# An antibody interface on a chalcone isomerase domain-containing protein

The surface covered by the antibody combined a hydrophobic patch, formed by strands and their connecting loop, with a charged stretch of loop and helix. It belonged to a chalcone isomerase domain-containing protein from Pseudoalteromonas. Nothing was measured experimentally; all structures and effects on binding were computed.

The target sequence was: MQRVIFAFLMLLFSTQGFASTSTLVNQFIENPQQVGKTSRMTYLFWDVYDASLYAPQGVYSQDQPFVLALRYLRELDGKEIAKRSLKEIEKQGFTNSSQGERWLAEMEKIFPNVSKGTMLFGVRTPGGTTQFYQDKKLIGEVKDSEFTTRFFNIWLGEKTSEPAMRAELLGLK

The starting antibody Fv was: VH: QVQLVQSGAEVKKPGASVKVSCKAFGYINRSDAIHWVRQAPGQGLEWVGWIALYSGETRYAQKFQGRVTMTRDTSISTAYMELSRLRSDDTAVYYCARLRLDADHYTMSWGQGTMVTVSS VL: DIQMTQSPSSVSASVGDRVTIACQASQYINNLLNWYQQRPGKAPQLLIYAASYLSSGVPSRFSGSGSGTDFTLTINSLQPEDFATYYCQQLKHEPLTFGGGTKLEIK

Residues were numbered sequentially along each chain, with antibody residues marked heavy or light and all others belonging to the target. Each variant was built on and compared with the template, the best design up to that point.

## The heavy-chain loops facing the charged surface

The first variant, heavy Arg30 to Gln with heavy Tyr54 to Asn, lowered predicted binding. In the template, heavy Arg30 of CDR-H1 lay against Leu76, Asp77 and Asn113 and formed a salt bridge with Asp77, whereas heavy Tyr54 of CDR-H2 only grazed Glu75. The variant could not be placed reliably on the target. Loss of the charge pair was a plausible cause, although the two replacements were not separated.

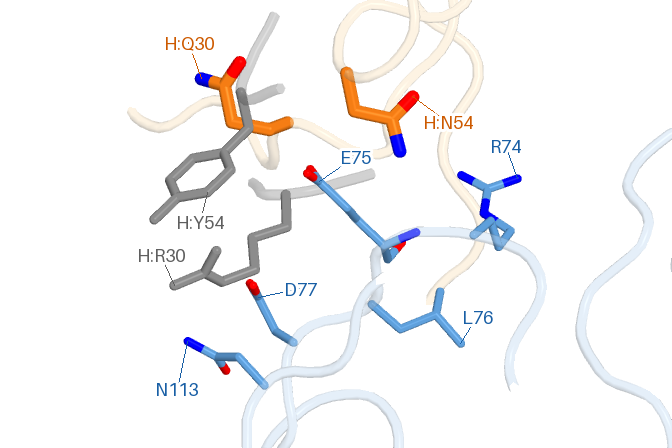
Heavy Arg30 to Gln and heavy Tyr54 to Asn near Glu75, Leu76, Asp77 and Asn113, with old side chains in gray, new ones in orange and target residues in blue. Throughout, dashed lines are the polar contacts of just the one model drawn; only those that persist from model to model count as bonds in the text.

Under heavy Arg30 to Ser and heavy Leu101 to Met, modelled binding was far worse. No dependable pose emerged, but serine was too short and lacked the charge to reproduce the arginine's contacts. Heavy Leu101 of CDR-H3 had rested on Tyr43 and Trp46, where a more flexible methionine may have fitted less well. Both parts of the site could thus have been disturbed at once.

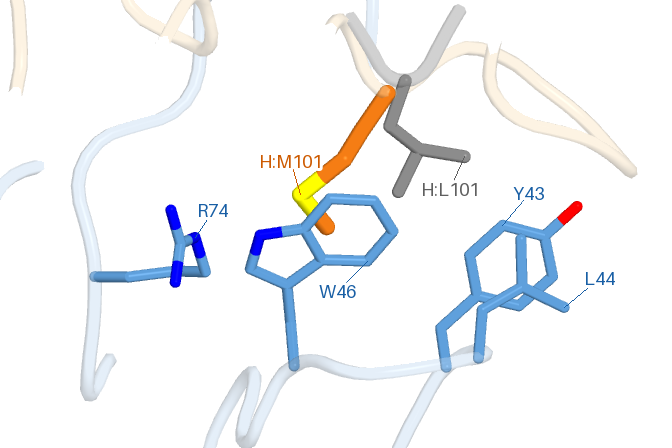
Heavy Leu101 to Met near Tyr43 and Trp46, with the variant superimposed on the template's pose.

Calculations on heavy Asn29 to Lys, heavy Ser31 to Asn, heavy Ala33 to Tyr and light Asn31 to Asp together suggested poorer binding. Heavy Asn29 had only brushed Asp77 and Glu80, as heavy Ser31 had Arg74 and Glu75, and the other two made no stable contact. These sparse contacts did not explain the decline, and the new arrangement was uncertain.

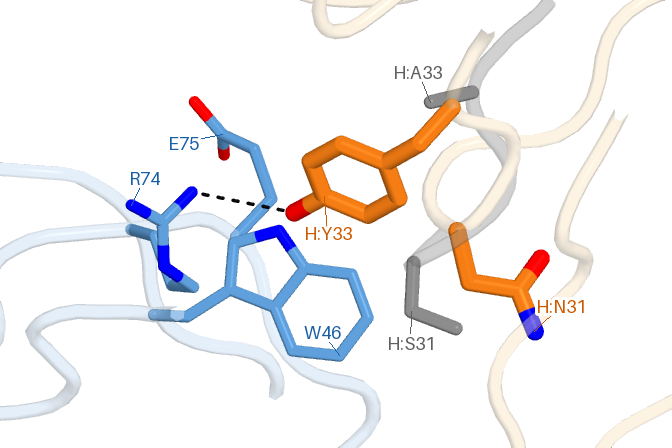
Heavy Ala33 to Tyr and heavy Ser31 to Asn, with Trp46, Arg74 and Glu75.

## The hydrophobic patch and its surroundings

For the variant with heavy Asn29 to Asp and light Leu91 to Gln, predicted binding deteriorated sharply. Light Leu91 of CDR-L3 had packed against Phe45, a ring that a polar amide would probably cover less favorably. The new aspartate may also have been repelled by Asp77 and Glu80. Without a credible pose, both explanations remained inferences.

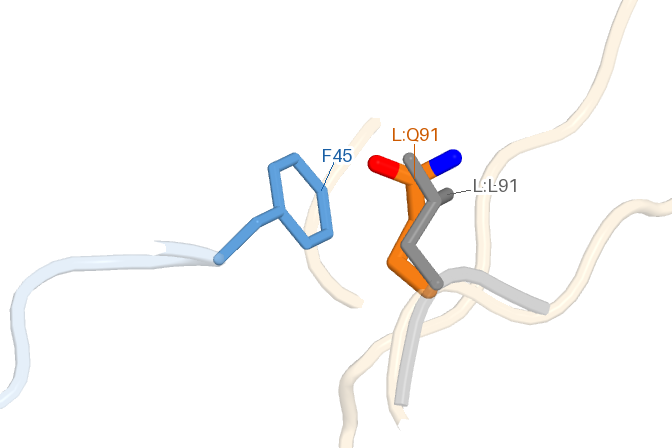
Light Leu91 to Gln beside Phe45, overlaid on the template's pose.

Heavy Ser55 to His, combined with light Leu33 to Phe, amounted to a computed setback. Heavy Ser55 of CDR-H2 had sat against Glu75 and hydrogen-bonded to it, while light Leu33 of CDR-L1 scarcely reached Phe45. The new contacts were unresolved, but an imidazole ring might not have fitted where the small hydroxyl did.

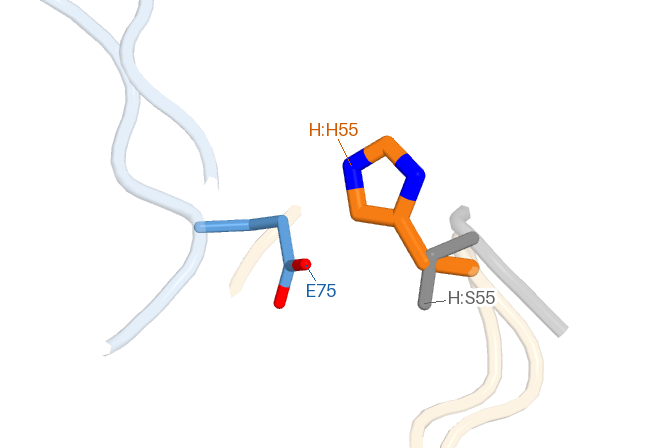
Heavy Ser55 to His beside Glu75.

With heavy Arg30 to Glu and light Leu32 to Ile, expected binding went down. The first replacement put a negative charge at the position that had paired with Asp77. The second altered the branching of a CDR-L1 side chain lying on Leu44 and Phe45. Charge repulsion was a reasonable interpretation, though no reliable complex was obtained and the isoleucine may have contributed.

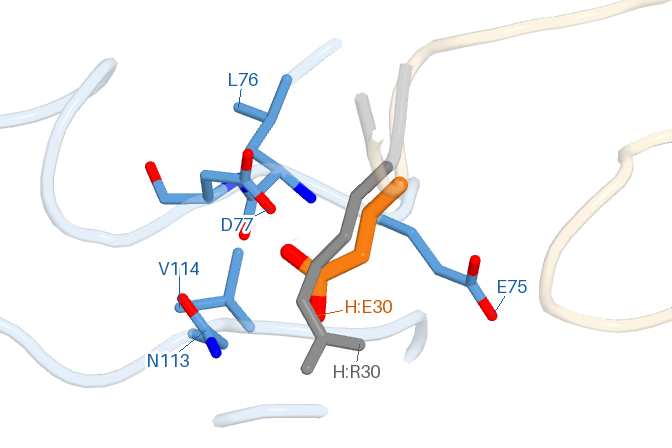
Heavy Arg30 to Glu near Leu76, Asp77 and Asn113, superimposed on the template's pose.

Under heavy Leu101 to Phe and light Leu33 to Trp, predicted binding was essentially unaffected. The phenylalanine met Tyr43 and Trp46 as leucine had, suggesting that a nonpolar ring was tolerated there. Light Trp33 made no persistent contact, while heavy Trp50 gained packing against Phe45 and heavy Tyr54 against Glu75. The starting design remained the template.

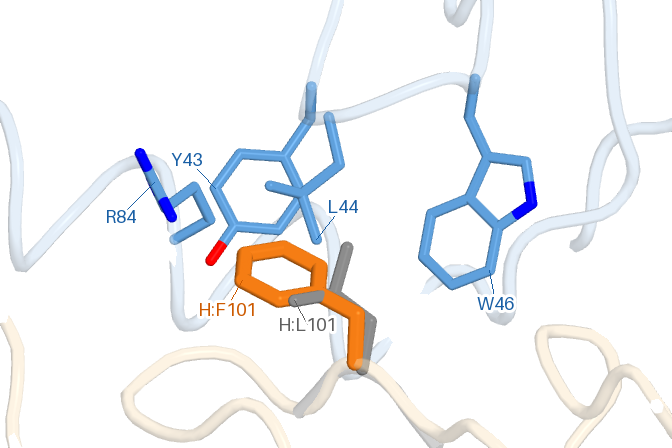
Heavy Leu101 to Phe, with Tyr43, Leu44, Trp46 and Arg84.

Modelling heavy Ser31 to Tyr, heavy Leu101 to Tyr, heavy Ala103 to Glu and light Leu91 to Tyr together indicated much poorer binding. Heavy Ala103 had lain against Lys83, with its backbone hydrogen-bonded to Glu80 and Arg84 on the helix. A glutamate there may have been crowded or repelled by Glu80, and the three tyrosines added bulk, two of them at the hydrophobic patch. The pose was undetermined, and no single replacement could be blamed.

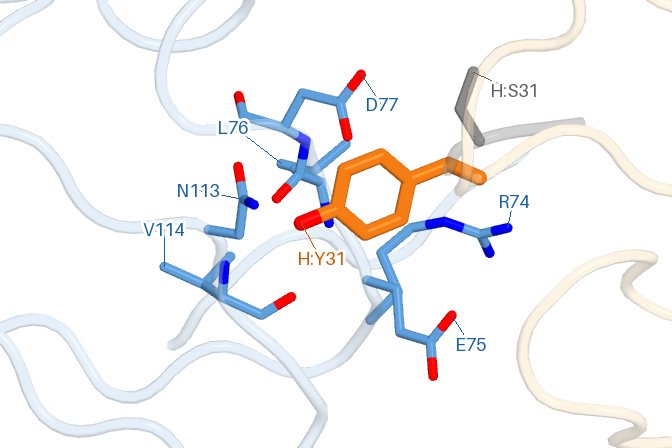
Heavy Ser31 to Tyr near Arg74, Glu75, Leu76 and Asp77, overlaid on the template's pose.

## CDR-H3 between the patch and the helix

For heavy Leu101 to Tyr with heavy Tyr106 to Leu, binding was predicted to weaken. Heavy Tyr106 had spanned Leu44, Phe45 and Trp46, an area that leucine would probably cover less fully. At heavy position 101, where phenylalanine had been tolerated, tyrosine's hydroxyl may have been costly to bury. No trustworthy pose distinguished these possibilities, and the variant was set aside.

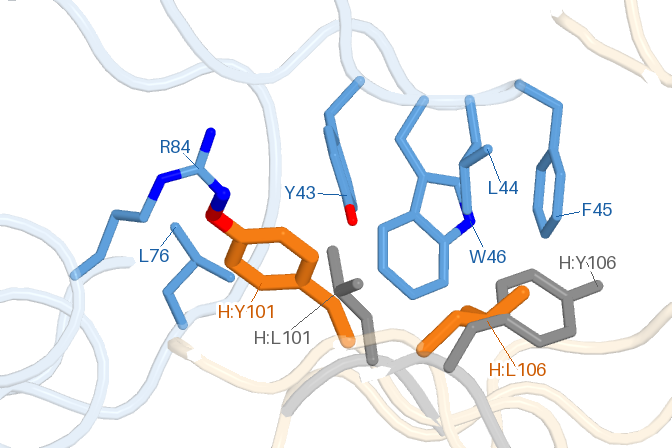
Heavy Leu101 to Tyr and heavy Tyr106 to Leu, with Tyr43, Leu44, Phe45 and Trp46.

Heavy Asp104 to Glu with heavy His105 to Gly represented a predicted improvement. The aspartate had simply rested against Lys87, whereas the glutamate formed a salt bridge with it. The histidine had lacked a stable contact, and the glycine lightly touched Tyr43 and Arg84. Elsewhere, heavy Tyr27 gained a hydrogen bond to Asp77, heavy Trp50 met Phe45, and heavy Glu57 paired with Arg74. Heavy Asp102 also no longer lay close to the like charge of Glu80. Glycine may have let the loop settle differently, although its effect was not isolated. This variant became the template.

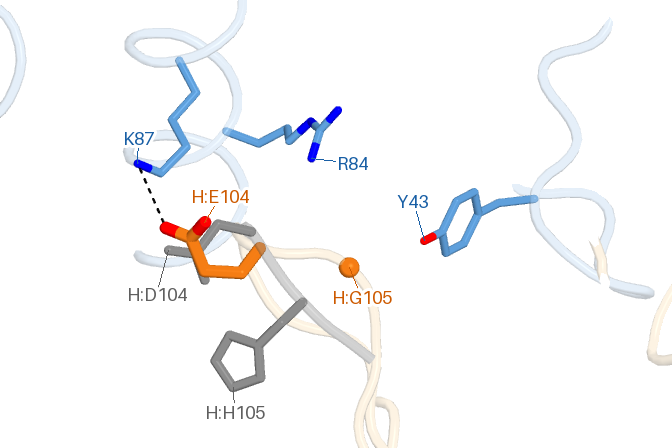
Heavy Asp104 to Glu and heavy His105 to Gly, with Tyr43, Arg84 and Lys87.

## The loops flanking CDR-H3

With heavy Asn29 to Lys and light Leu32 to Ala, computed binding went up. Where asparagine had made only glancing contacts, heavy Lys29 lay along Glu80 and formed a salt bridge with it. Light Ala32 gave up most of the leucine's contact with Leu44. Also lost were the hydrogen bonds from heavy Tyr27 to Asp77 and from the heavy Ala103 backbone to Glu80, along with packing between heavy Ala33 and Trp46. The new charge pair may have outweighed these losses, in which case the earlier decline with this lysine reflected its accompanying replacements or the different template. Both changes were carried forward.

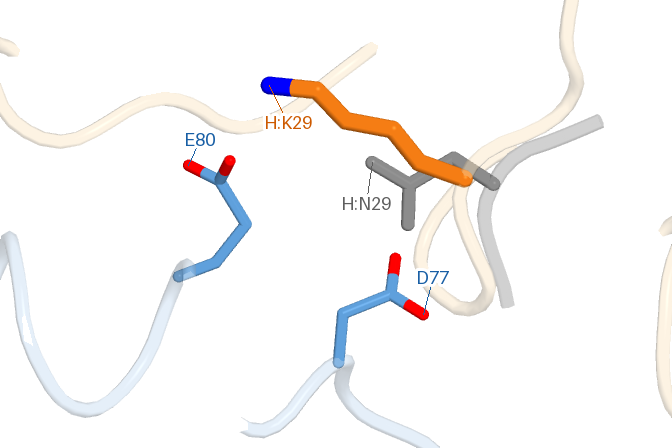
Heavy Asn29 to Lys beside Asp77 and Glu80.

Under heavy Glu57 to Asp and light Glu94 to Leu, modelled binding stayed about the same. The shorter acid in CDR-H2 lost the salt bridge to Arg74 yet remained near the negative Glu75. In CDR-L3, light Leu94 packed against Phe45, which the glutamate had hardly reached, but light Leu91 lost its own contact with that ring. Heavy Ser31 gained a backbone hydrogen bond to Arg74, and heavy Ala33 met Trp46 again. Gains and losses apparently cancelled, and the template was kept.

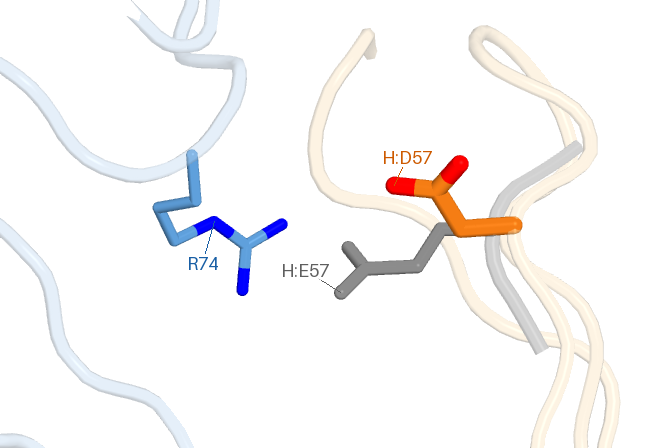
Heavy Glu57 to Asp beside Arg74.

Calculations on heavy Ala33 to Asn, heavy Glu104 to Asp, light Asn30 to Lys and light Tyr53 to Asn together suggested better binding. Heavy Asn33 settled against Trp46, which alanine had only skimmed, and light Lys30 made a salt bridge with Glu162 from a previously unengaged CDR-L1 position. Heavy Asp104 kept the bridge to Lys87, so that pairing did not require the longer acid. Light position 53 in CDR-L2 had no lasting contact before or after. Heavy Trp50 lost contact with Trp46, and heavy Ser55 its hydrogen bond to Glu75. All four replacements entered the template, with their individual contributions unresolved.

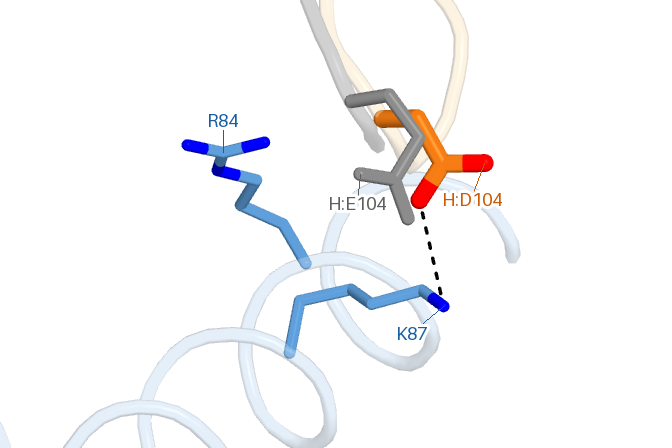
Heavy Glu104 to Asp, with Arg84 and Lys87.

For heavy Ile28 to Thr with heavy Asn33 to Tyr, predicted binding deteriorated. Neither residue at heavy position 28 engaged the target steadily, while heavy Tyr33 reached Phe45 as well as Trp46. Heavy Glu57 gained a salt bridge with Arg74, and heavy Ala103 a backbone hydrogen bond to Glu80. However, heavy Arg30 lost its backbone hydrogen bond to Asp77, heavy Ser55 left Glu75, and heavy Arg59 approached the positive Arg74. The large ring may have displaced neighboring loops, consistent with the earlier decline involving tyrosine here. Neither replacement was retained.

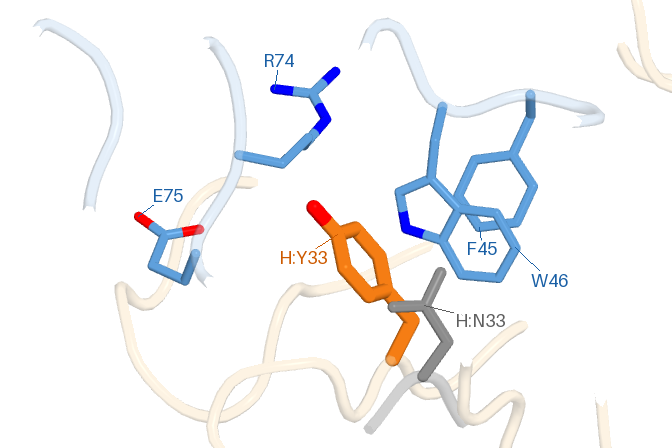
Heavy Asn33 to Tyr, with Phe45, Trp46, Arg74 and Glu75.

## The interface as a whole

The best design carried heavy Asn29 to Lys, Ala33 to Asn and His105 to Gly, together with light Asn30 to Lys, Leu32 to Ala and Tyr53 to Asn. Its predicted binding was far better than that of the starting antibody, and its interface was modelled with confidence.

Its sequence was: VH: QVQLVQSGAEVKKPGASVKVSCKAFGYIKRSDNIHWVRQAPGQGLEWVGWIALYSGETRYAQKFQGRVTMTRDTSISTAYMELSRLRSDDTAVYYCARLRLDADGYTMSWGQGTMVTVSS VL: DIQMTQSPSSVSASVGDRVTIACQASQYIKNALNWYQQRPGKAPQLLIYAASNLSSGVPSRFSGSGSGTDFTLTINSLQPEDFATYYCQQLKHEPLTFGGGTKLEIK

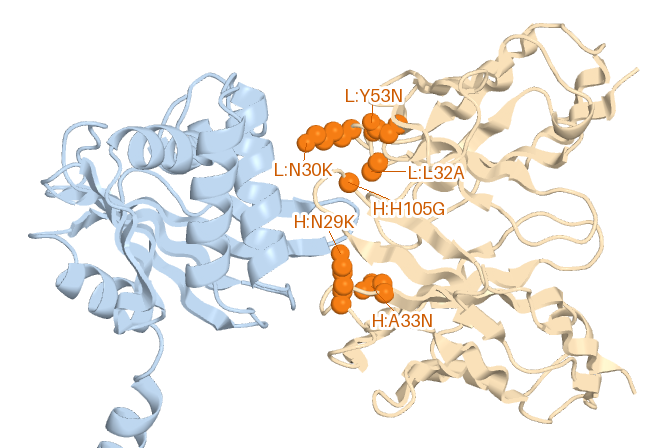
The whole final complex, with the target in pale blue, the antibody in pale orange and side chains differing from the start as orange spheres.

The predictions favored a largely nonpolar cover for Tyr43, Leu44, Phe45 and Trp46, supplied chiefly by heavy Trp50, Leu99, Leu101 and Tyr106 and light Leu91 and Leu96. Leucine or phenylalanine suited heavy position 101, and a modest asparagine suited heavy position 33. Around this core they favored complementary charges: heavy Arg30 for Asp77, heavy Lys29 for Glu80, light Lys30 for Glu162, and either acid at heavy position 104 for Lys87. Beside the helix, the preferred designs had small residues, heavy Ala103 and Gly105.

Because replacements were always made in groups, the features to avoid were likewise inferred. Predicted binding fell in variants that removed heavy Arg30 or Tyr106, placed acids at heavy positions 29 or 103, enlarged heavy Ser55, put tyrosine at heavy positions 33 or 101, or exchanged light Leu91 for a more polar or bulkier side chain.